Q: What chemical problem does this site on a Streptomyces acyl carrier protein pose for a nanobody?

A: Its helices and loops mix nonpolar side chains with acids and arginines. A binder has to cover greasy surface without leaving nearby charges stripped of water and unpaired.

Q: The target sequence is: MWDVTFEKVLRASLRGLPDQVDLEADALLTRFGLDSLATVGLIAALEEAYAVVIPDEAVNPMNFRTPRTIWTVLSAARGEPTEAAG

The starting nanobody is: QVQLQESGGGLVQAGGSLRLSCAASGSTFIFDLMGWYRQAPGKLRELVAAITIDGSADYADSVKGRFTISRDNAKNTVYLQMNSLKAEDTAVYYCNASNVVARRIYDYWGQGTQVTVSS

A model of the two together, with the target as the first chain:
């Protein structure tokens, strides 16, 4: 679903996720230590890695729960089309 | 300190209904997002439903049309009306509340309430 850069950056922001465990698109990231402080770091790292600005209105709890929702926010900030999911 | 307390879980026959409630205490603000998640044995916790401060709701496909989320902002309480329950709805249901301050997302979780659907 996402590229290698996204996975590397996201995993660096998580704790307690073993390397052998796949990062599922709908996994709740709070389980792996993604708290408010870690999320600030993740946003900064993603903005740097992809040379984009994630707008303030996209920084909300609905958008930062799972890898899928974060990837969707990042893709929108990059100007990439996203699949309509319903 | 923010605390979330779930109630309303229990044992119910398939086809039956339950209403879950979750009250937040220790908060002086209305949460941006409140929601319900569930975890069945051996599975990851998954979203059931979430509702924004203005009332926009989002549901997992597996519960659309059967579950209704609502919230009472004055009471800092979120509800989940669960109708037409199925055995696969058996899980521990967790209340979640979230807020954003200066681009920081704060999450709060309840301890969970067991819902068991017998066939």
């Amino acid at each position: 679903m996402w590229d290698v850069t996204f996975e590397k950056v996201l995993r660096a922001s998580l704790r307690g996720l073993p390397d052998q465990v796949d990062l599922e698109a709908d996994a709740l990231l709070t389980r792996f230590g993604l708290d408010s402080l870690a999320t600030v770091g993740l946003i900064a790292a993603l903005e740097e890695a992809y040379a984009v600005v994630i707008p303030d209105e996209a920084v909300n709890p609905m958008n930062f729960r799972t890898p899928r929702t974060i990837w969707t926010v990042l893709s929108a900030a990059r100007g990439e089309p996203t699949e309509a999911a319903g | 300190q923010v605390q979330l307390q779930e109630s309303g879980g229990g044992l119910v026959q398939a086809g039956g209904s339950l209403r879950l409630s979750c009250a937040a205490s220790g908060s002086t603000f209305i949460f941006d997002l409140m929601g319900w998640y569930r975890q069945a044995p051996g599975k990851l916790r998954e979203l059931v439903a979430a509702i924004t401060i203005d009332g926009s709701a989002d549901y997992a496909d597996s519960v659309k049309g059967r579950f209704t989320i609502s919230r009472d902002n004055a009471k800092n309480t979120v509800y989940l009306q669960m109708n037409s329950l199925k055995a696969e709805d058996t899980a521990v249901y967790y209340c979640n509340a979230s807020n954003v301050v200066a681009r920081r997302i704060y999450d709060y979780w309840g301890q969970g309430t067991q819902v068991t659907v017998s066939s």

How should the answers be read?

A: All structures and effects come from comparing predicted complexes, and none is measured. Numbering is sequential along each chain, and substitutions are always in the binder. Each variant is built on and compared with the current lead. At first that is the starting nanobody, which the predictions cannot place reliably on the target.

Q: What do V100Y, R103L and R104L do in CDR3?

A: They are computed to be unfavorable. The loop trades two positive charges for leucines and gains an aromatic ring, but the binder's position stays uncertain, so no contact explains the result.

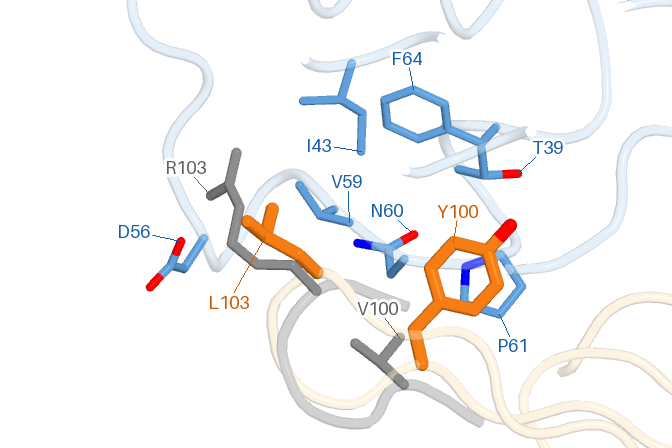
R103L and V100Y are shown near target V59, P61 and F64, with old side chains in gray, new ones in orange and target residues in blue. In every panel, a dashed line is a polar contact in that particular model; some don't hold up in repeat predictions, and the text doesn't count them.

Q: What about R104V and I105V, also in CDR3?

A: The predicted effect is negative. Both side chains shrink and a charge disappears, but there are no dependable contacts to compare, before or after.

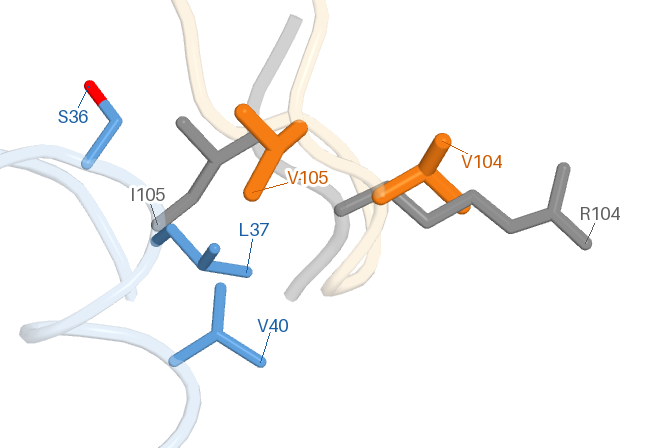
I105V and R104V appear with target S36, L37 and V40, the old binder overlaid on the new pose.

Q: And N99V with R103Y in the same loop?

A: This pair is also computed to be unfavorable. A more hydrophobic CDR3 again finds no settled place on the target, and the cause is unclear.

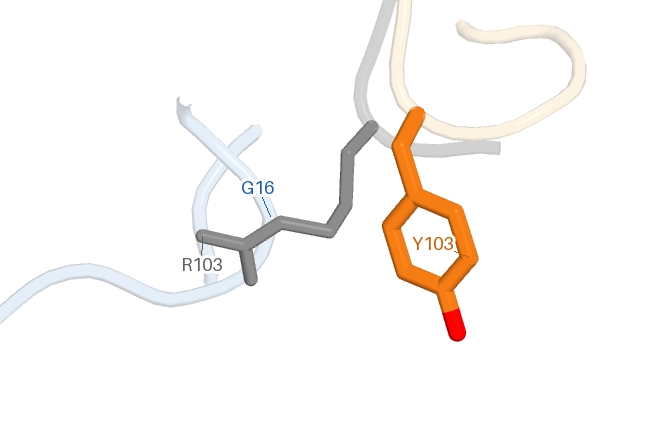
R103Y is drawn with target G16, the old binder overlaid on the new pose.

Q: How does D32N in CDR1 fare with S98G and Y106I in CDR3?

A: Their predicted effect is negative. They remove a charge, a small hydroxyl side chain and an aromatic ring without yielding a trustworthy complex to interpret. The starting design remains the current lead.

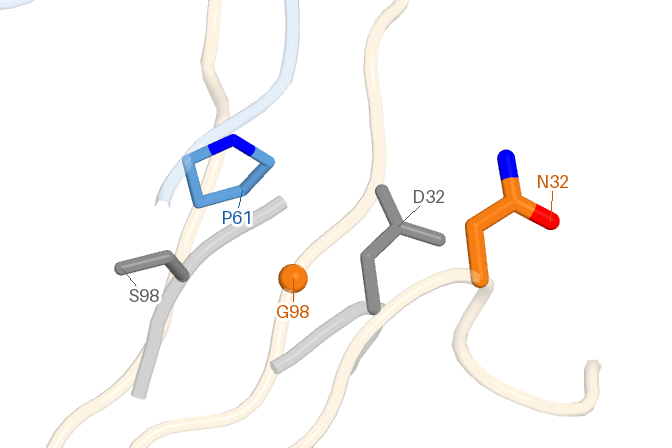
S98G and D32N are shown with target P61.

Q: What happens with A57T in CDR2 plus R104V and I105W in CDR3?

A: The predicted effect is strongly positive, and all three carry forward into the current lead. A defined complex emerges, with binder W105 lying against target S36, T39, V59, N60, P61 and F64. Binder T57 only grazes target M62, and V104 only grazes S36.

Tryptophan's broad ring suits such a largely nonpolar patch. R104V also appeared in an unfavorable variant with valine at 105, so W105 is the likeliest contributor, though it is not tested alone.

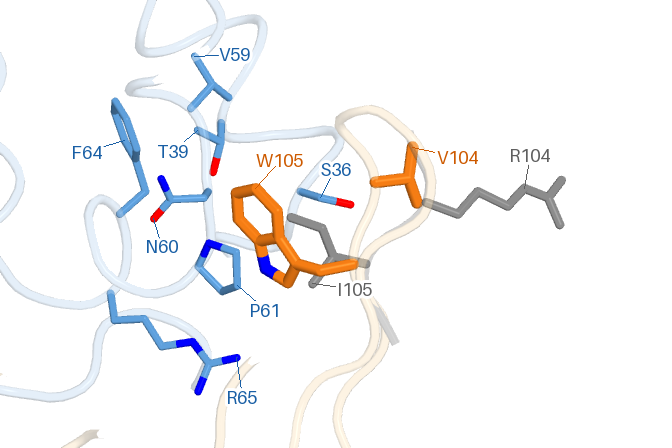
I105W and R104V appear with target S36, T39, V59, P61 and F64, the old binder overlaid on the new pose.

Q: What comes of S56D in CDR2 and V100N in CDR3?

A: They are computed to be highly unfavorable. In the current lead, binder V100 rests on target P61 and S56 brushes M62; the variant has no reliable placement. A polar amide may be a poor cover for proline's hydrocarbon ring, but the new acid could also contribute.

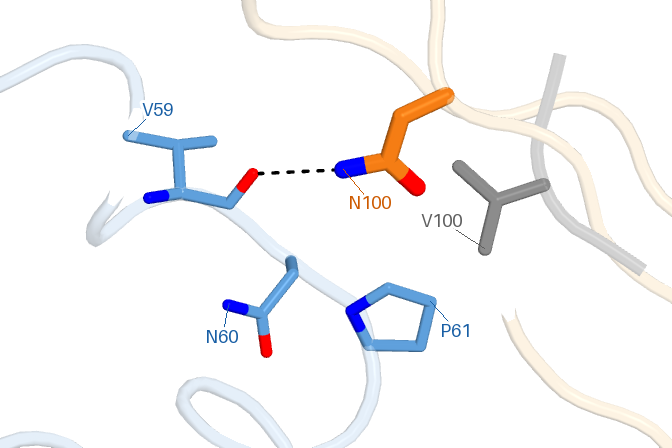
V100N is shown beside target V59, N60 and P61.

Q: And Y59S in CDR2 with R103V in CDR3?

A: A large negative effect is predicted, and the docking becomes uncertain. In the current lead, binder R103 forms a salt bridge with target D56 and leans on V59, while binder Y59 hydrogen-bonds through its backbone to target R68. Valine cannot form that salt bridge. Serine retains the backbone groups, so any cost at 59 would presumably be indirect.

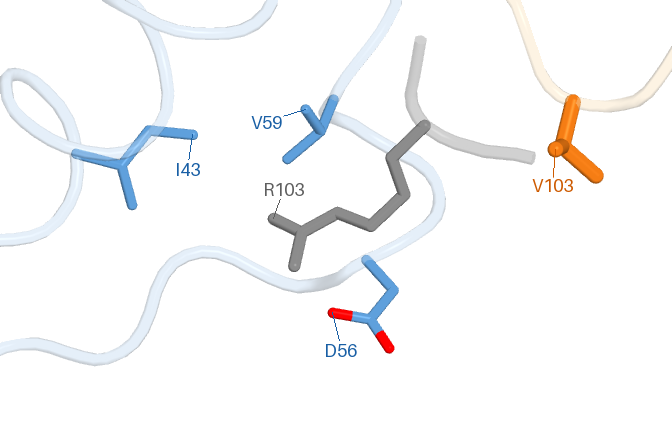
R103V is drawn with target I43, D56 and V59, the variant overlaid on the earlier pose.

Q: What do N99R and V104E do in CDR3?

A: The pair is computed to be favorable and joins the current lead. Binder position 99 has no persistent target contact either way, and E104 skims target S36 just as valine did.

Elsewhere, binder R103 loses its packing on target V59, W105 loses F64, and binder R45 comes near the like-charged target R31. These contacts do not explain the gain.

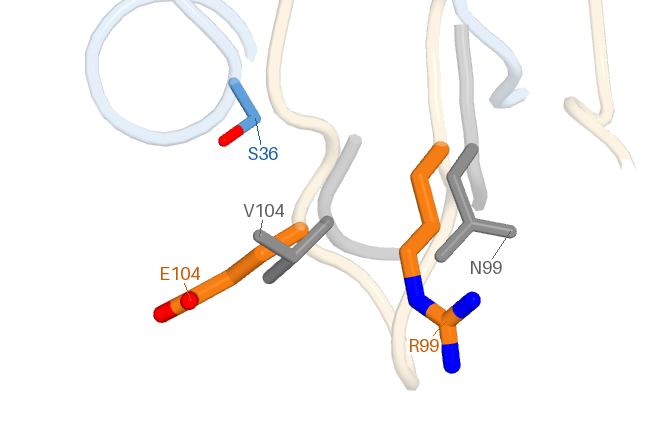
V104E and N99R are shown with target S36.

Q: How about T52D in CDR2 and S98T in CDR3?

A: Their predicted effect is positive, so both are kept in the current lead. Binder T98 preserves serine's hydrogen bond to target R65 and adds packing on P61, plausibly through its extra methyl group. Binder D52 sits against target M62 as threonine did, and W105 regains F64. Threonine fits a spot where polar and nonpolar groups meet, but the credit cannot be divided between the substitutions.

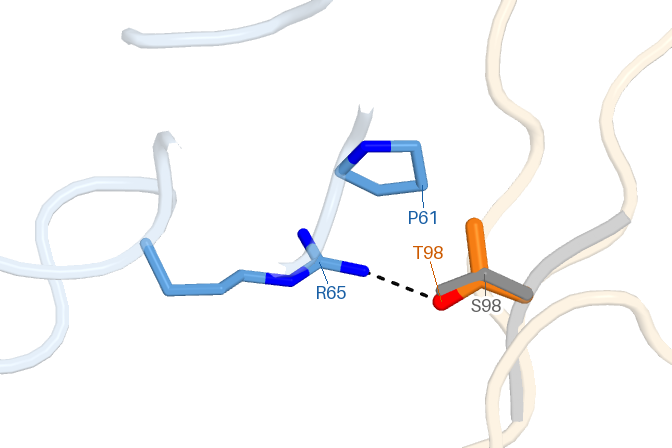
S98T appears beside target P61 and R65.

Q: What follows from V100Q and W105S in CDR3?

A: This variant is computed to be unfavorable. Binder Q100 still lies on target P61, and S105 keeps the backbone hydrogen bond to S36, but all of tryptophan's packing vanishes. Binder Y37 and N96 gain hydrogen bonds to target R65, apparently too little to compensate. The lost ring is the likelier cause, although glutamine may share the blame.

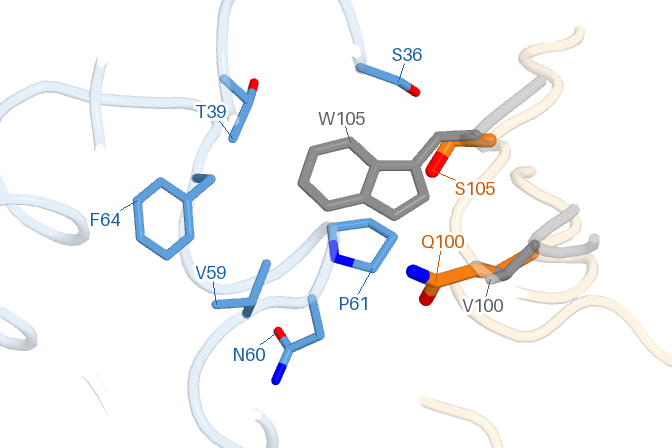
W105S and V100Q are shown with target S36, T39, V59, N60, P61 and F64.

Q: And L33P in CDR1 with N96S at the base of CDR3?

A: The predicted effect is strongly negative. Binder P33 still meets target P61 and M62, as leucine did, while S96 loses asparagine's faint contact with R65. Such small contact changes hardly account for the drop. Proline might strain the backbone, since it restricts rotation and lacks an amide hydrogen.

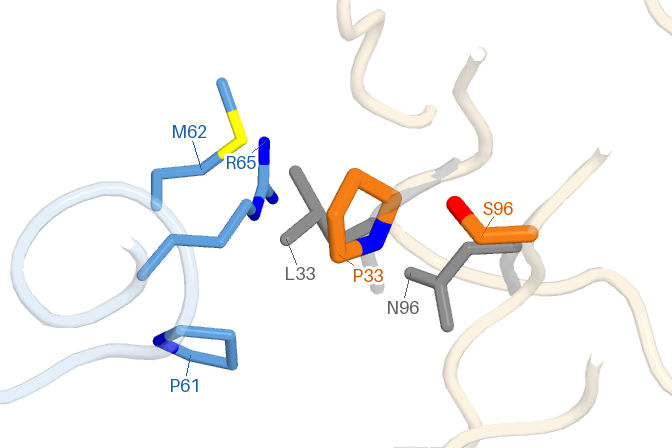
L33P and N96S are drawn with target P61, M62 and R65.

Q: What about Y59E in CDR2 and D107W in CDR3?

A: Together they are computed to be very unfavorable, and the complex is no longer well defined. Binder D107 forms a salt bridge with target R65 in the current lead, which bulky, neutral tryptophan cannot reproduce. Binder Y59, whose backbone bonds to target R68, loses its ring at the same time, so either change could be responsible.

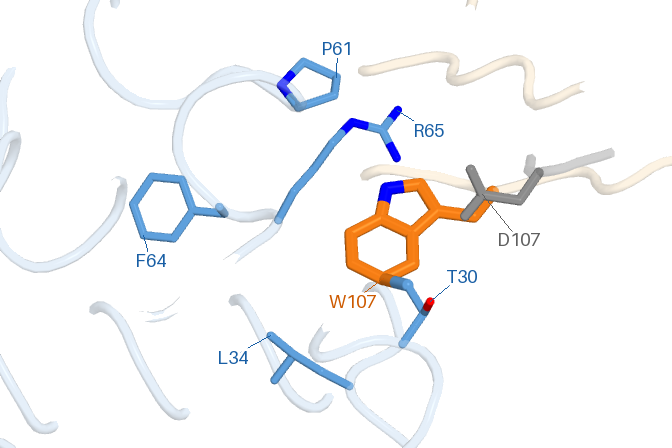
D107W is shown among target T30, L34, P61, F64 and R65.

Q: How do N96D and T98R fare in CDR3?

A: Their predicted effect is negative by a wide margin, with no dependable pose left. Binder N96 only brushes target R65 in the current lead, whereas T98 hydrogen-bonds to it and packs on P61. Arginine at 98 would put a long, positive side chain beside another, so crowding and repulsion are plausible despite the added acid.

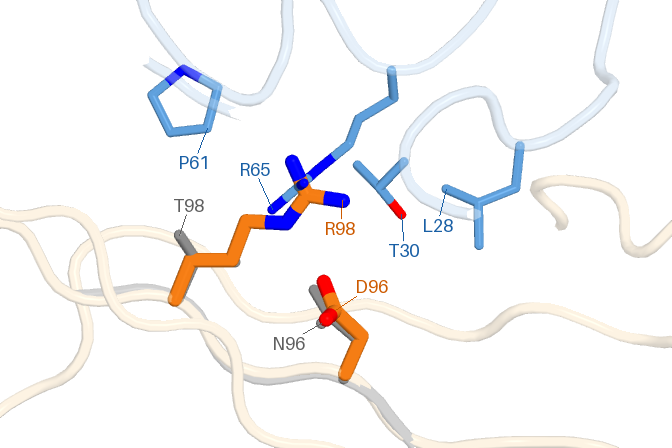
T98R and N96D appear with target L28, T30, P61 and R65, the variant overlaid on the earlier pose.

Q: And N96E with R103S in that loop?

A: The pair is computed to be about neutral, and the current lead stands. Binder E96 turns a glancing contact with target R65 into a salt bridge. Binder R103 by now only brushes target S36, as does serine. The new ion pair may add little because binder D107 already pairs with R65, or the two substitutions may offset each other.

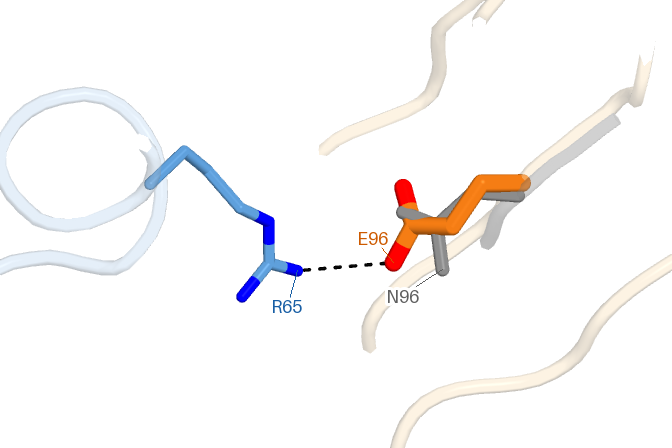
N96E is shown beside target R65.

Q: What do L33M in CDR1 and S56K in CDR2 do?

A: The predicted effect is essentially nil, so neither is retained. Binder M33 keeps leucine's packing on target P61 and M62 and also reaches R65. K56, like serine, stays at the fringe of M62. A flexible hydrophobic chain of roughly leucine's size seems tolerated at 33.

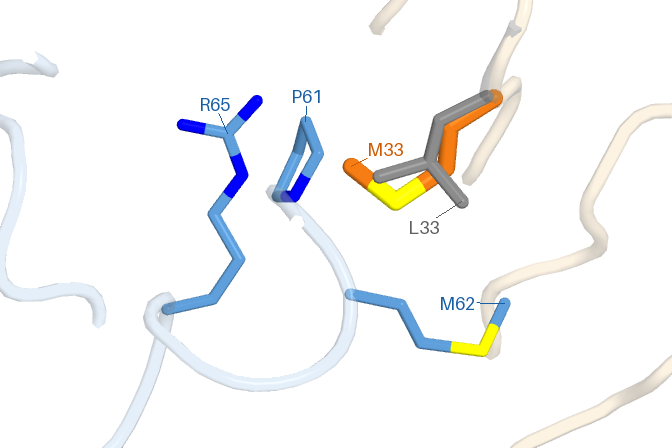
L33M is drawn with target P61, M62 and R65.

Q: What about L33F in CDR1 with D52L in CDR2?

A: They are computed to be strongly unfavorable, and the binder's placement becomes unreliable. In the current lead, both positions press on target M62, and L33 also covers P61. Adding a rigid ring and a branched chain together may overfill that space, however well their hydrophobicity suits methionine.

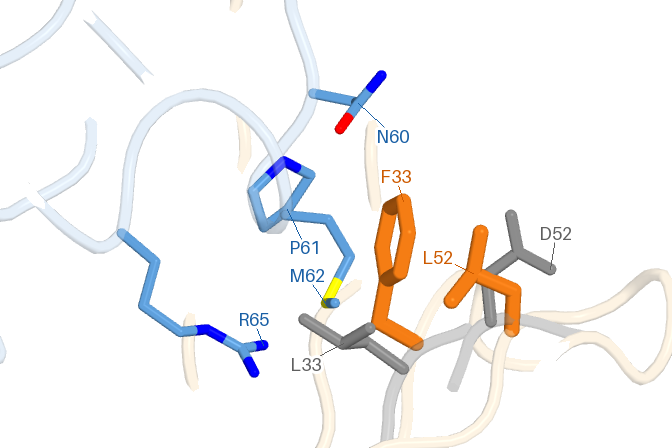
L33F and D52L are shown with target N60, P61, M62 and R65.

Q: And I51V in CDR2 with T98V and D107S in CDR3?

A: The predicted effect is large and negative, with no reliable complex. Binder I51 has only a marginal contact with target M62 in the current lead, but T98 and D107 both engage R65. Valine has threonine's shape without its hydroxyl, and serine lacks aspartate's charge. Depriving R65 of both partners is a reasonable explanation, though neither loss is isolated.

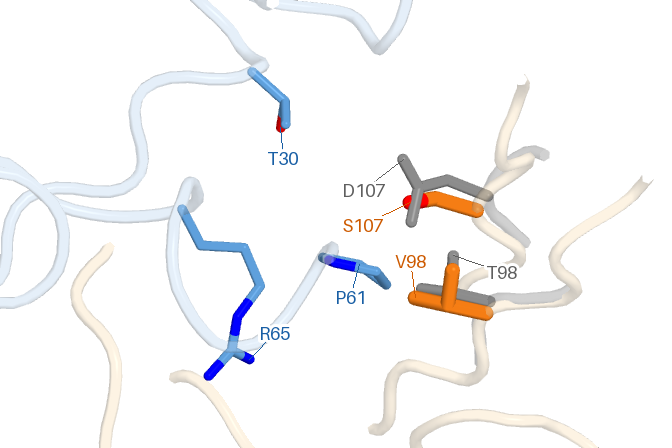
T98V and D107S appear with target T30, P61 and R65.

Q: Which design comes out best overall?

A: The one carrying T52D, A57T, S98T, N99R, R104E and I105W. It is computed to be far more favorable than the start, with a confidently predicted interface.

Its sequence is: QVQLQESGGGLVQAGGSLRLSCAASGSTFIFDLMGWYRQAPGKLRELVAAIDIDGSTDYADSVKGRFTISRDNAKNTVYLQMNSLKAEDTAVYYCNATRVVAREWYDYWGQGTQVTVSS

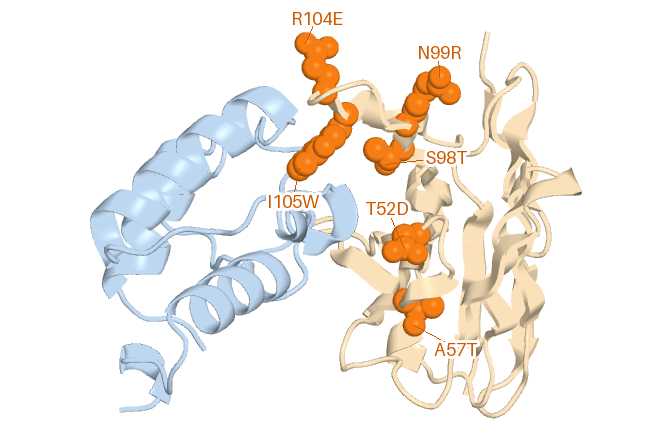
The whole final complex shows the target in pale blue, the binder in pale orange and side chains that differ from the start as orange spheres.

Q: What does this target want from a binder?

A: The predictions favor a large aromatic at binder 105, spread over target T39, V59, P61, F64 and their neighbors. Around target P61 and M62, they favor moderate hydrophobic side chains: leucine or methionine at binder 33 and valine at 100. Target R65 appears best served by a small hydroxyl side chain at binder 98, preferably threonine, and an acid at 107.

The modelled interface also uses positions never varied. Binder D58 forms a salt bridge with target R68, framework Y37, R45 and W109 gather around target L28, and L44 lies on F32. Binder R45 and L47 make backbone hydrogen bonds to target L28 and D26, respectively.

The predictions argue against shrinking W105, removing R65's polar partners, putting arginine at 98 or proline at 33, enlarging 33 and 52 together, and replacing binder Y59. Every variant combines substitutions, so each of these preferences remains an inference.